Side-chain replacements in a nanobody directed at a four-helix bundle

A leucine lying just beyond an aspartate and a glutamate gave this site its character, placing a hydrophobic surface beside an acidic one. The target was a four helix bundle protein from a Planctomycetota bacterium, and the binder was a nanobody, numbered sequentially here. All structures and outcomes were predicted by computation, and none was checked by experiment.

Target sequence: MASDGFRGLMVWQRSMDAAELVHSLSRSFPKDELYGMVSQLRRASTSVPMNIAEGYKRRRYKKDYVKFLIMAHGSEAEMETALELCVRFKYVDAERGSKLIAEYDEIGRMLSSLIDKIDGA

Starting nanobody: EVQLVESGGGLVQPGGSLRLSCAASGGDFSTGLMGWFRQAPGKEREFVAAILWRIDMGAYADSVKGRFTISADNSKNTAYLQMNSLKPEDTAVYYCAKRSEGEWADWGQGTLVTVSS

Backbone model:
């Protein structure tokens, strides 16, 4: 099951898991953030795996695959910044925030590695 | 496929504590999300807490935040829900579940928690 196309990519799986944790985490944010920080987090976190999947489906053309992986990487970077703001706003404590930021940083490193492999091939 | 078995439910007075366990076997259960849900009589199943196993990070429903703590012990393939300051409205059957392929796909049989004086 995990080996089926883009679903077999570890970076896709980890970004999906992270997005779902973000969804659960943001349920407890202040209600006045529903259309602010909550919306931003949910949009950026889902964008990461969506761009990975789209790039994978276009992978016959290396530059298309790379283009979407770069977009996923951009959304990953957006998540790191947004989560840092959540810590500063005290929506997430520093310990939990740093764990999730580090997970997104690792997802970003996986995206860079994949892009390098595609460009270097 | 992951098999999940809950334990630790019981009768407890308001203000009391319980620790639920969810033992996992079969399949790959050390990755992804594990969660706890509960269902009171006549109500829909509701989210309680989830843990992203790999980074040991939990998230909680508003109604239990500050009172419940989710954790995992990889050496025992077990997730835990420490429930403190229990209230009558916490009375429910508690289910653990494993997330796979975008769904809560594997569920335990449930363990009953009754909070009553």
């Amino acid at each position: 099951m995990a080996s089926d196309g883009f679903r077999g990519l570890m970076v896709w799986q980890r970004s999906m898991d992270a997005a779902e944790l973000v969804h659960s985490l943001s349920r407890s944010f202040p209600k006045d953030e529903l259309y602010g920080m909550v919306s931003q987090l949910r949009r950026a976190s889902t964008s990461v795996p969506m761009n990975i999947a789209e790039g994978y489906k276009r992978r016959r053309y290396k530059k298309d695959y790379v283009k979407f992986l770069i977009m996923a990487h951009g959304s990953e970077a957006e998540m790191e910044t947004a989560l840092e703001l959540c810590v500063r706003f005290k929506y997430v404590d520093a310990e939990r925030g740093s764990k999730l930021i580090a997970e997104y940083d690792e997802i970003g490193r996986m995206l860079s590695s994949l892009i390098d492999k595609i460009d270097g091939a | 496929e992951v098999q999940l078995v809950e334990s630790g439910g019981g009768l407890v007075q308001p203000g009391g504590s319980l620790r639920l366990s969810c033992a996992a076997s079969g399949g790959d259960f050390s990755t992804g999300l594990m969660g706890w849900f509960r269902q009171a009589p006549g109500k829909e199943r509701e989210f309680v807490a989830a843990i992203l196993w790999r980074i040991d990070m939990g998230a909680y429903a508003d109604s239990v935040k500050g009172r419940f703590t989710i954790s995992a012990d990889n050496s025992k393939n077990t997730a835990y829900l420490q429930m403190n300051s229990l209230k009558p409205e916490d009375t429910a059957v508690y289910y653990c579940a494993k997330r796979s392929e975008g769904e809560w796909a594997d569920w335990g049989q449930g363990t009953l928690v009754t909070v009553s004086s």

In the starting model, the binder's CDR2 lay across target L21, L25, R96, K99 and L100, while CDR1 and CDR3 approached target D17 and E20. Each mutant was made from, and compared with, the best design to that point, called the baseline.

(1) Versus the baseline, G to N at position 102 was predicted to bind worse. This CDR3 glycine had only grazed target E20, and the mutant could not be placed with confidence. Glycine may have offered room or backbone freedom that asparagine could not.

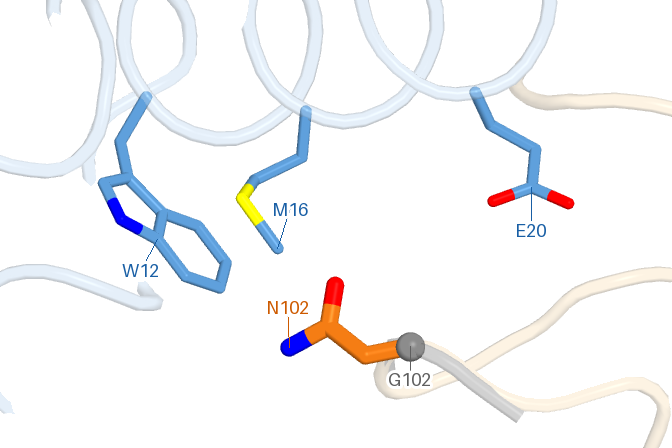
G to N at position 102 near target W12, M16 and E20, with the old side chain gray, the new one orange and target residues blue. Here and below, any dashes link polar atoms that lie close in one sampled model; the discussion ignores those that don't recur across predictions.

(2) With G to R at position 32 and L to R at position 33, the predicted result was a large loss of binding. In CDR1, G32 had brushed target D17, and L33 had rested against D17 and E20. Arginines might seem suited to these acids, but no reliable pose emerged, perhaps because of their bulk.

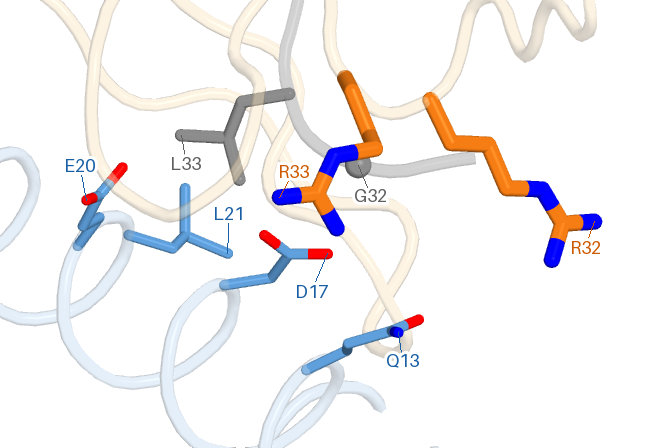
Arginines at positions 32 and 33, laid onto the earlier design's pose, with target Q13, D17, E20 and L21.

(3) As a result of A to T at position 59 and R to F at position 99, predicted affinity increased. In CDR2, T59 kept alanine's contact with target L25, reached L21 and hydrogen-bonded to S24. In CDR3, F99 gave up arginine's salt bridge to target E20 and lay against D17 and E20. Either replacement could have been responsible, and both entered the baseline.

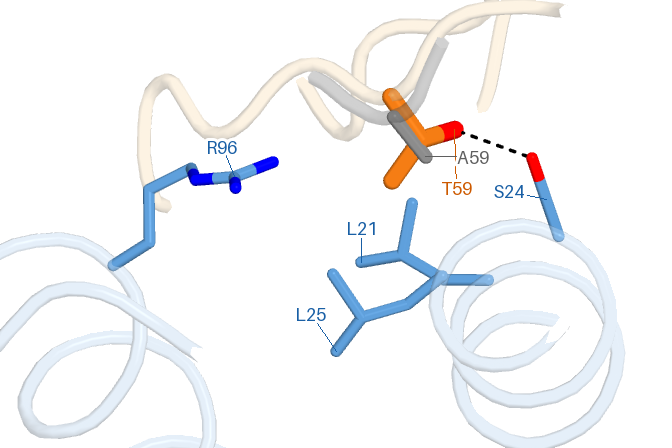
A to T at position 59, with target L21, S24, L25 and R96.

(4) The mutant with G to N at position 32 and G to E at position 102 appeared in modelling to be a much weaker binder. The glycines had lightly touched target D17 and M16, respectively. No dependable pose was found, so crowding at either position remained a conjecture.

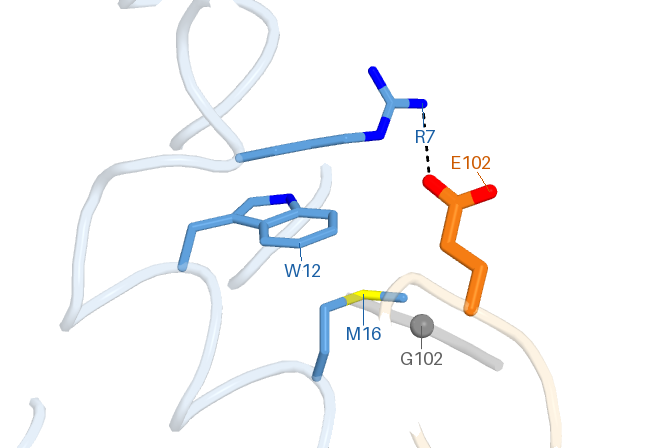
G to E at position 102, with target R7, W12 and M16.

(5) With L to P at position 33 and R to W at position 54, computed affinity came out far behind the baseline. L33 had contacted target E20, while R54 in CDR2 had formed a salt bridge with target E103 beside the like-charged R14. The mutant's placement was uncertain. Proline could have distorted CDR1, or tryptophan could have fitted poorly among these charges.

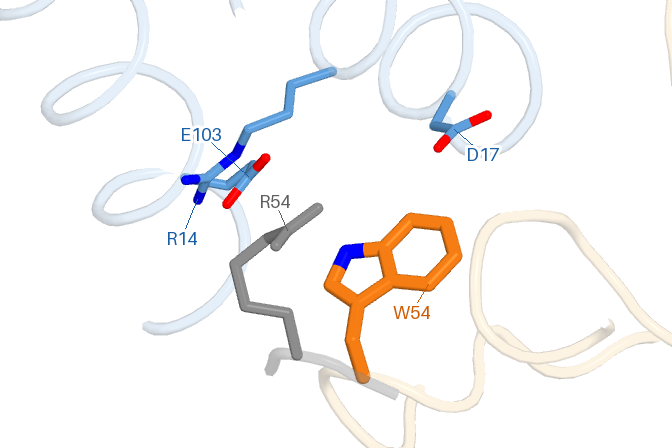
R to W at position 54, with target R14, D17 and E103.

(6) Against the baseline, D to G at position 56, T to A at position 59 and F to K at position 99 were predicted to lose heavily. The replacements removed an aspartate paired with target K99, the hydroxyl bonded to target S24, and the ring beside target D17 and E20. No trustworthy pose resulted, and their effects could not be separated.

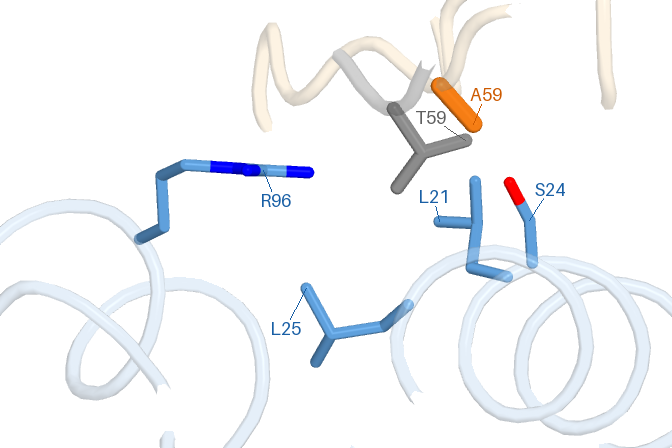
T to A at position 59, with target L21, S24, L25 and R96.

(7) Versus the baseline, L to F at position 33 was predicted to bind worse. The ring extended leucine's contact with target E20 to D17 and L21, but binder I55 lost target L100 and binder T59 lost target L21. The larger side chain may have nudged CDR2 away from the hydrophobic patch.

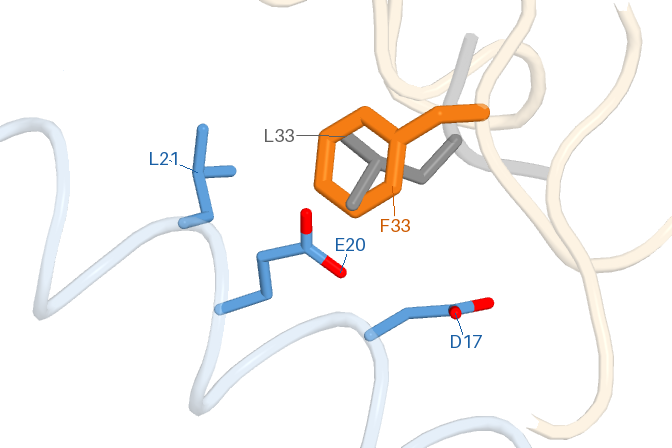
L to F at position 33, with target D17, E20 and L21.

(8) When the binder took on R to Y at position 54, the result was a predicted loss of binding. Tyrosine still touched target R14, without the charge repulsion, and hydrogen-bonded to D17 and E103. These bonds apparently did not compensate for arginine's salt bridge to E103.

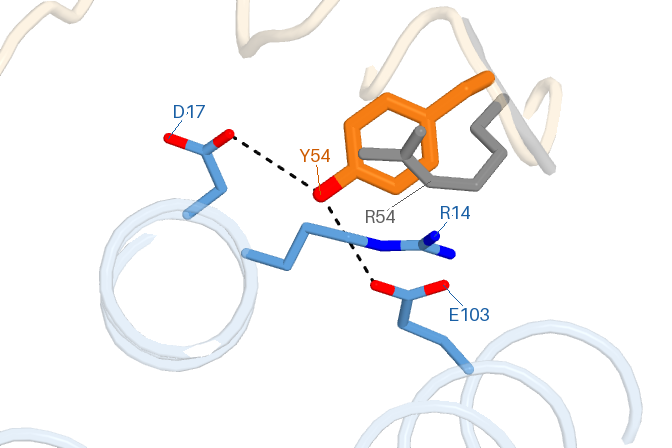
R to Y at position 54, with target R14, D17 and E103.

(9) As a result of E to R at position 101, computed affinity increased. This CDR3 residue exchanged a hydrogen bond to target S3 for a salt bridge with D4 and contact with Q13. Removing a negative charge near D4 may have mattered as much as adding a positive one. R101 was carried forward.

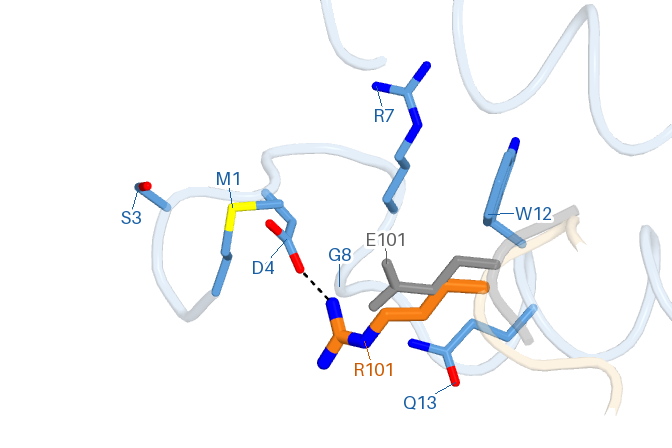
E to R at position 101, with target residues including S3, D4 and Q13.

(10) The mutant with M to L at position 57, modelled with the target, seemed about equally good as a binder. Methionine had touched target L21, L25, R96 and L100, whereas the shorter leucine reached only L21 and R96. Either hydrophobic residue appeared adequate, and the baseline kept methionine.

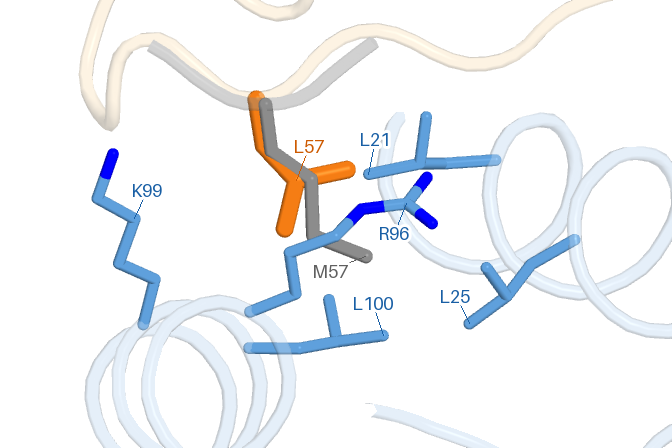
M to L at position 57, with target L21, L25, R96, K99 and L100.

(11) With L to M at position 52 and G to T at position 102, predicted affinity fell far behind. M52 in CDR2 kept target L21 and added D17, while T102 lost glycine's slight contact with target W12 and M16. Binder R101 left target Q13 for the like-charged R7, F99 lost target M16, and I55 lost its backbone bond to target K99. Both loops seemed disturbed, though neither replacement could be blamed alone.

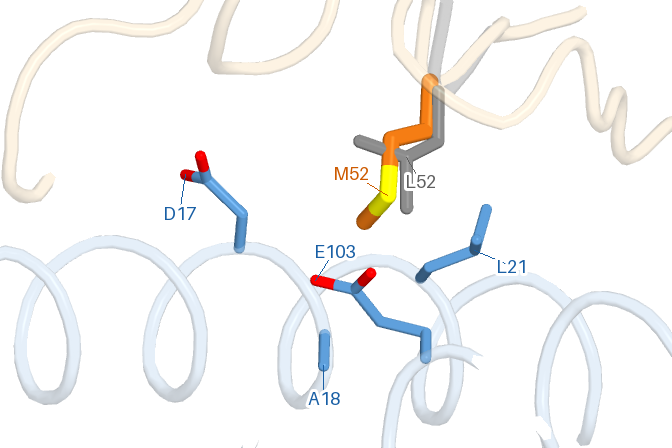
L to M at position 52, with target D17, A18, L21 and E103.

(12) Against the baseline, R to S at position 54, F to S at position 99 and W to Y at position 104 were expected to lose by a wide margin. S54 offered target E103 a hydrogen bond in place of a salt bridge. S99 scarcely reached target D17, where phenylalanine had covered M16, D17 and E20. Y104 in CDR3 lost tryptophan's hydrogen bond to target E20. Together, the smaller side chains probably left too much surface uncovered.

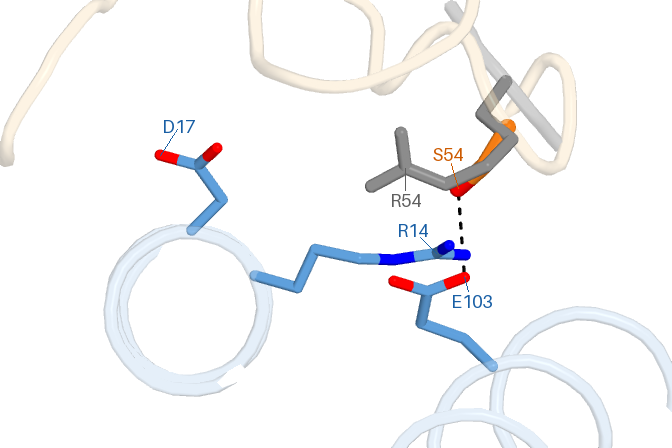
R to S at position 54, with target R14, D17 and E103.

(13) Versus the baseline, W to L at position 53, M to L at position 57 and T to A at position 59 were predicted to bind far better. Neither residue at 53 touched the target steadily. L57 met target L21, R96 and L100, and A59 met S24 and L25 without threonine's hydrogen bond. Binder G32 gained a backbone bond to target D17, L33 reached D17, and framework F47 reached target R27, although R101 lost target Q13. A less bulky CDR2 may have let the binder settle more closely. L57 alone had been neutral, but no single cause was isolated, and all three were retained.

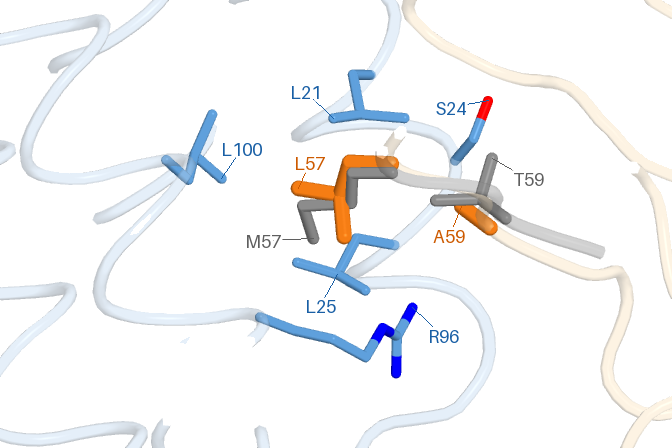
M to L at position 57 and T to A at position 59, with target L21, S24, L25, R96 and L100.

(14) With R to G at position 101 and W to Y at position 104, the predicted result was little change in binding. G101 lost the salt bridge to target D4 and just brushed W12, while Y104 stayed against target E20 without a hydrogen bond. Neither bond appeared essential in this setting. The baseline was unchanged.

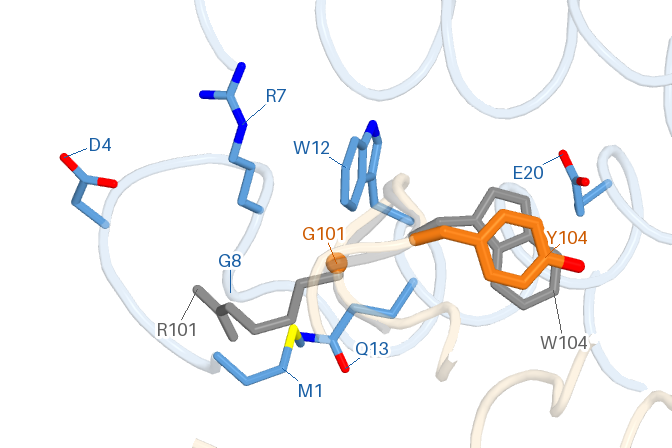
R to G at position 101 and W to Y at position 104, with target residues including D4, W12 and E20.

(15) As a result of D to T at position 28, L to I at position 52 and R to S at position 54, predicted affinity dropped sharply. D28 in CDR1 had made no lasting contact, L52 had lain against target D17 and L21, and R54 against target R14. The mutant had no reliable pose, leaving the cause unresolved.

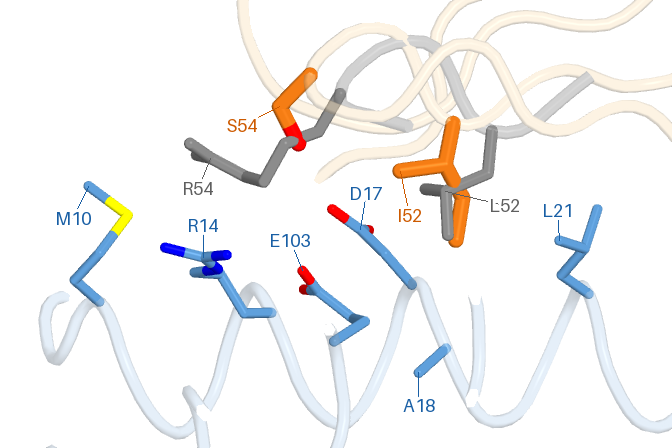
L to I at position 52 and R to S at position 54, with target residues including R14, D17, L21 and E103.

(16) The mutant with F to H at position 99 was modelled as a much weaker binder. Histidine remained beside target D17 and E20 and hydrogen-bonded to D17, but it lost target M16, and binder G32 lost its backbone bond to D17. Despite the neighbouring acids, the position seemed to prefer a nonpolar ring.

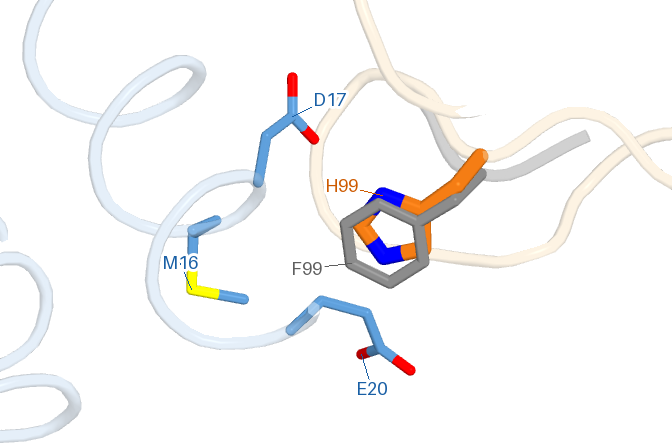
F to H at position 99, with target M16, D17 and E20.

(17) With R to M at position 54, F to E at position 99 and G to L at position 102, computed affinity came out far behind. R54 had touched target R14, F99 had covered target M16, D17 and E20, and G102 had skimmed target W12 and M16. No pose was secure. Repulsion between E99 and the target's acids was one plausible contributor.

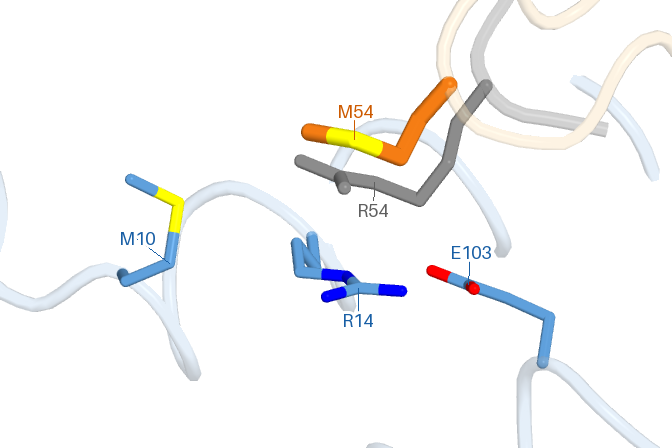
R to M at position 54, with target M10, R14 and E103.

The best design was mutant 13, predicted with a confident interface to bind far better than the start. It carried L53, L57, F99 and R101, with position 59 restored to alanine.

Final nanobody: EVQLVESGGGLVQPGGSLRLSCAASGGDFSTGLMGWFRQAPGKEREFVAAILLRIDLGAYADSVKGRFTISADNSKNTAYLQMNSLKPEDTAVYYCAKFSRGEWADWGQGTLVTVSS

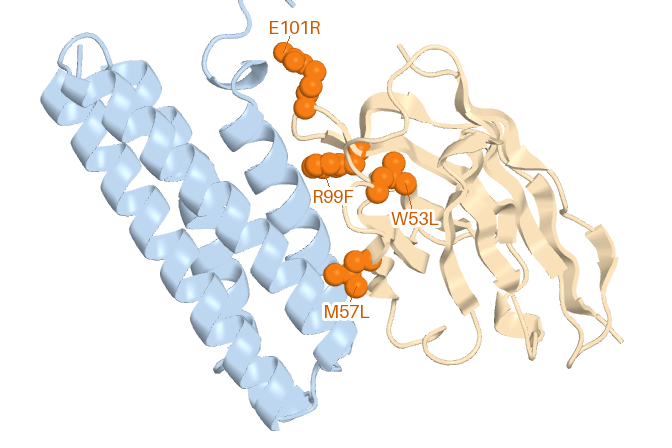
The final complex, with the target pale blue, the binder pale orange and side chains differing from the start as orange spheres.

The predictions favored aliphatic side chains at binder positions 33, 52, 55 and 57, with alanine at 59, covering target L21, L25 and L100. Backbone hydrogen bonds from positions 55, 56 and 58 anchored CDR2 to target K99 and R96, while framework F47 and K65 met target S24, R27 and S28. Across target M16, D17 and E20, phenylalanine at 99 was favored over a polar ring. Arginine was preferred to glutamate at 101, although glycine was tolerated alongside Y104.

The predictions argued against enlarging L33 or replacing R54 or the glycines at 32 and 102, though much of that evidence came from combined replacements. Added hydrogen bonds did not by themselves bring better predicted binding, and close, uncrowded packing appeared to matter more.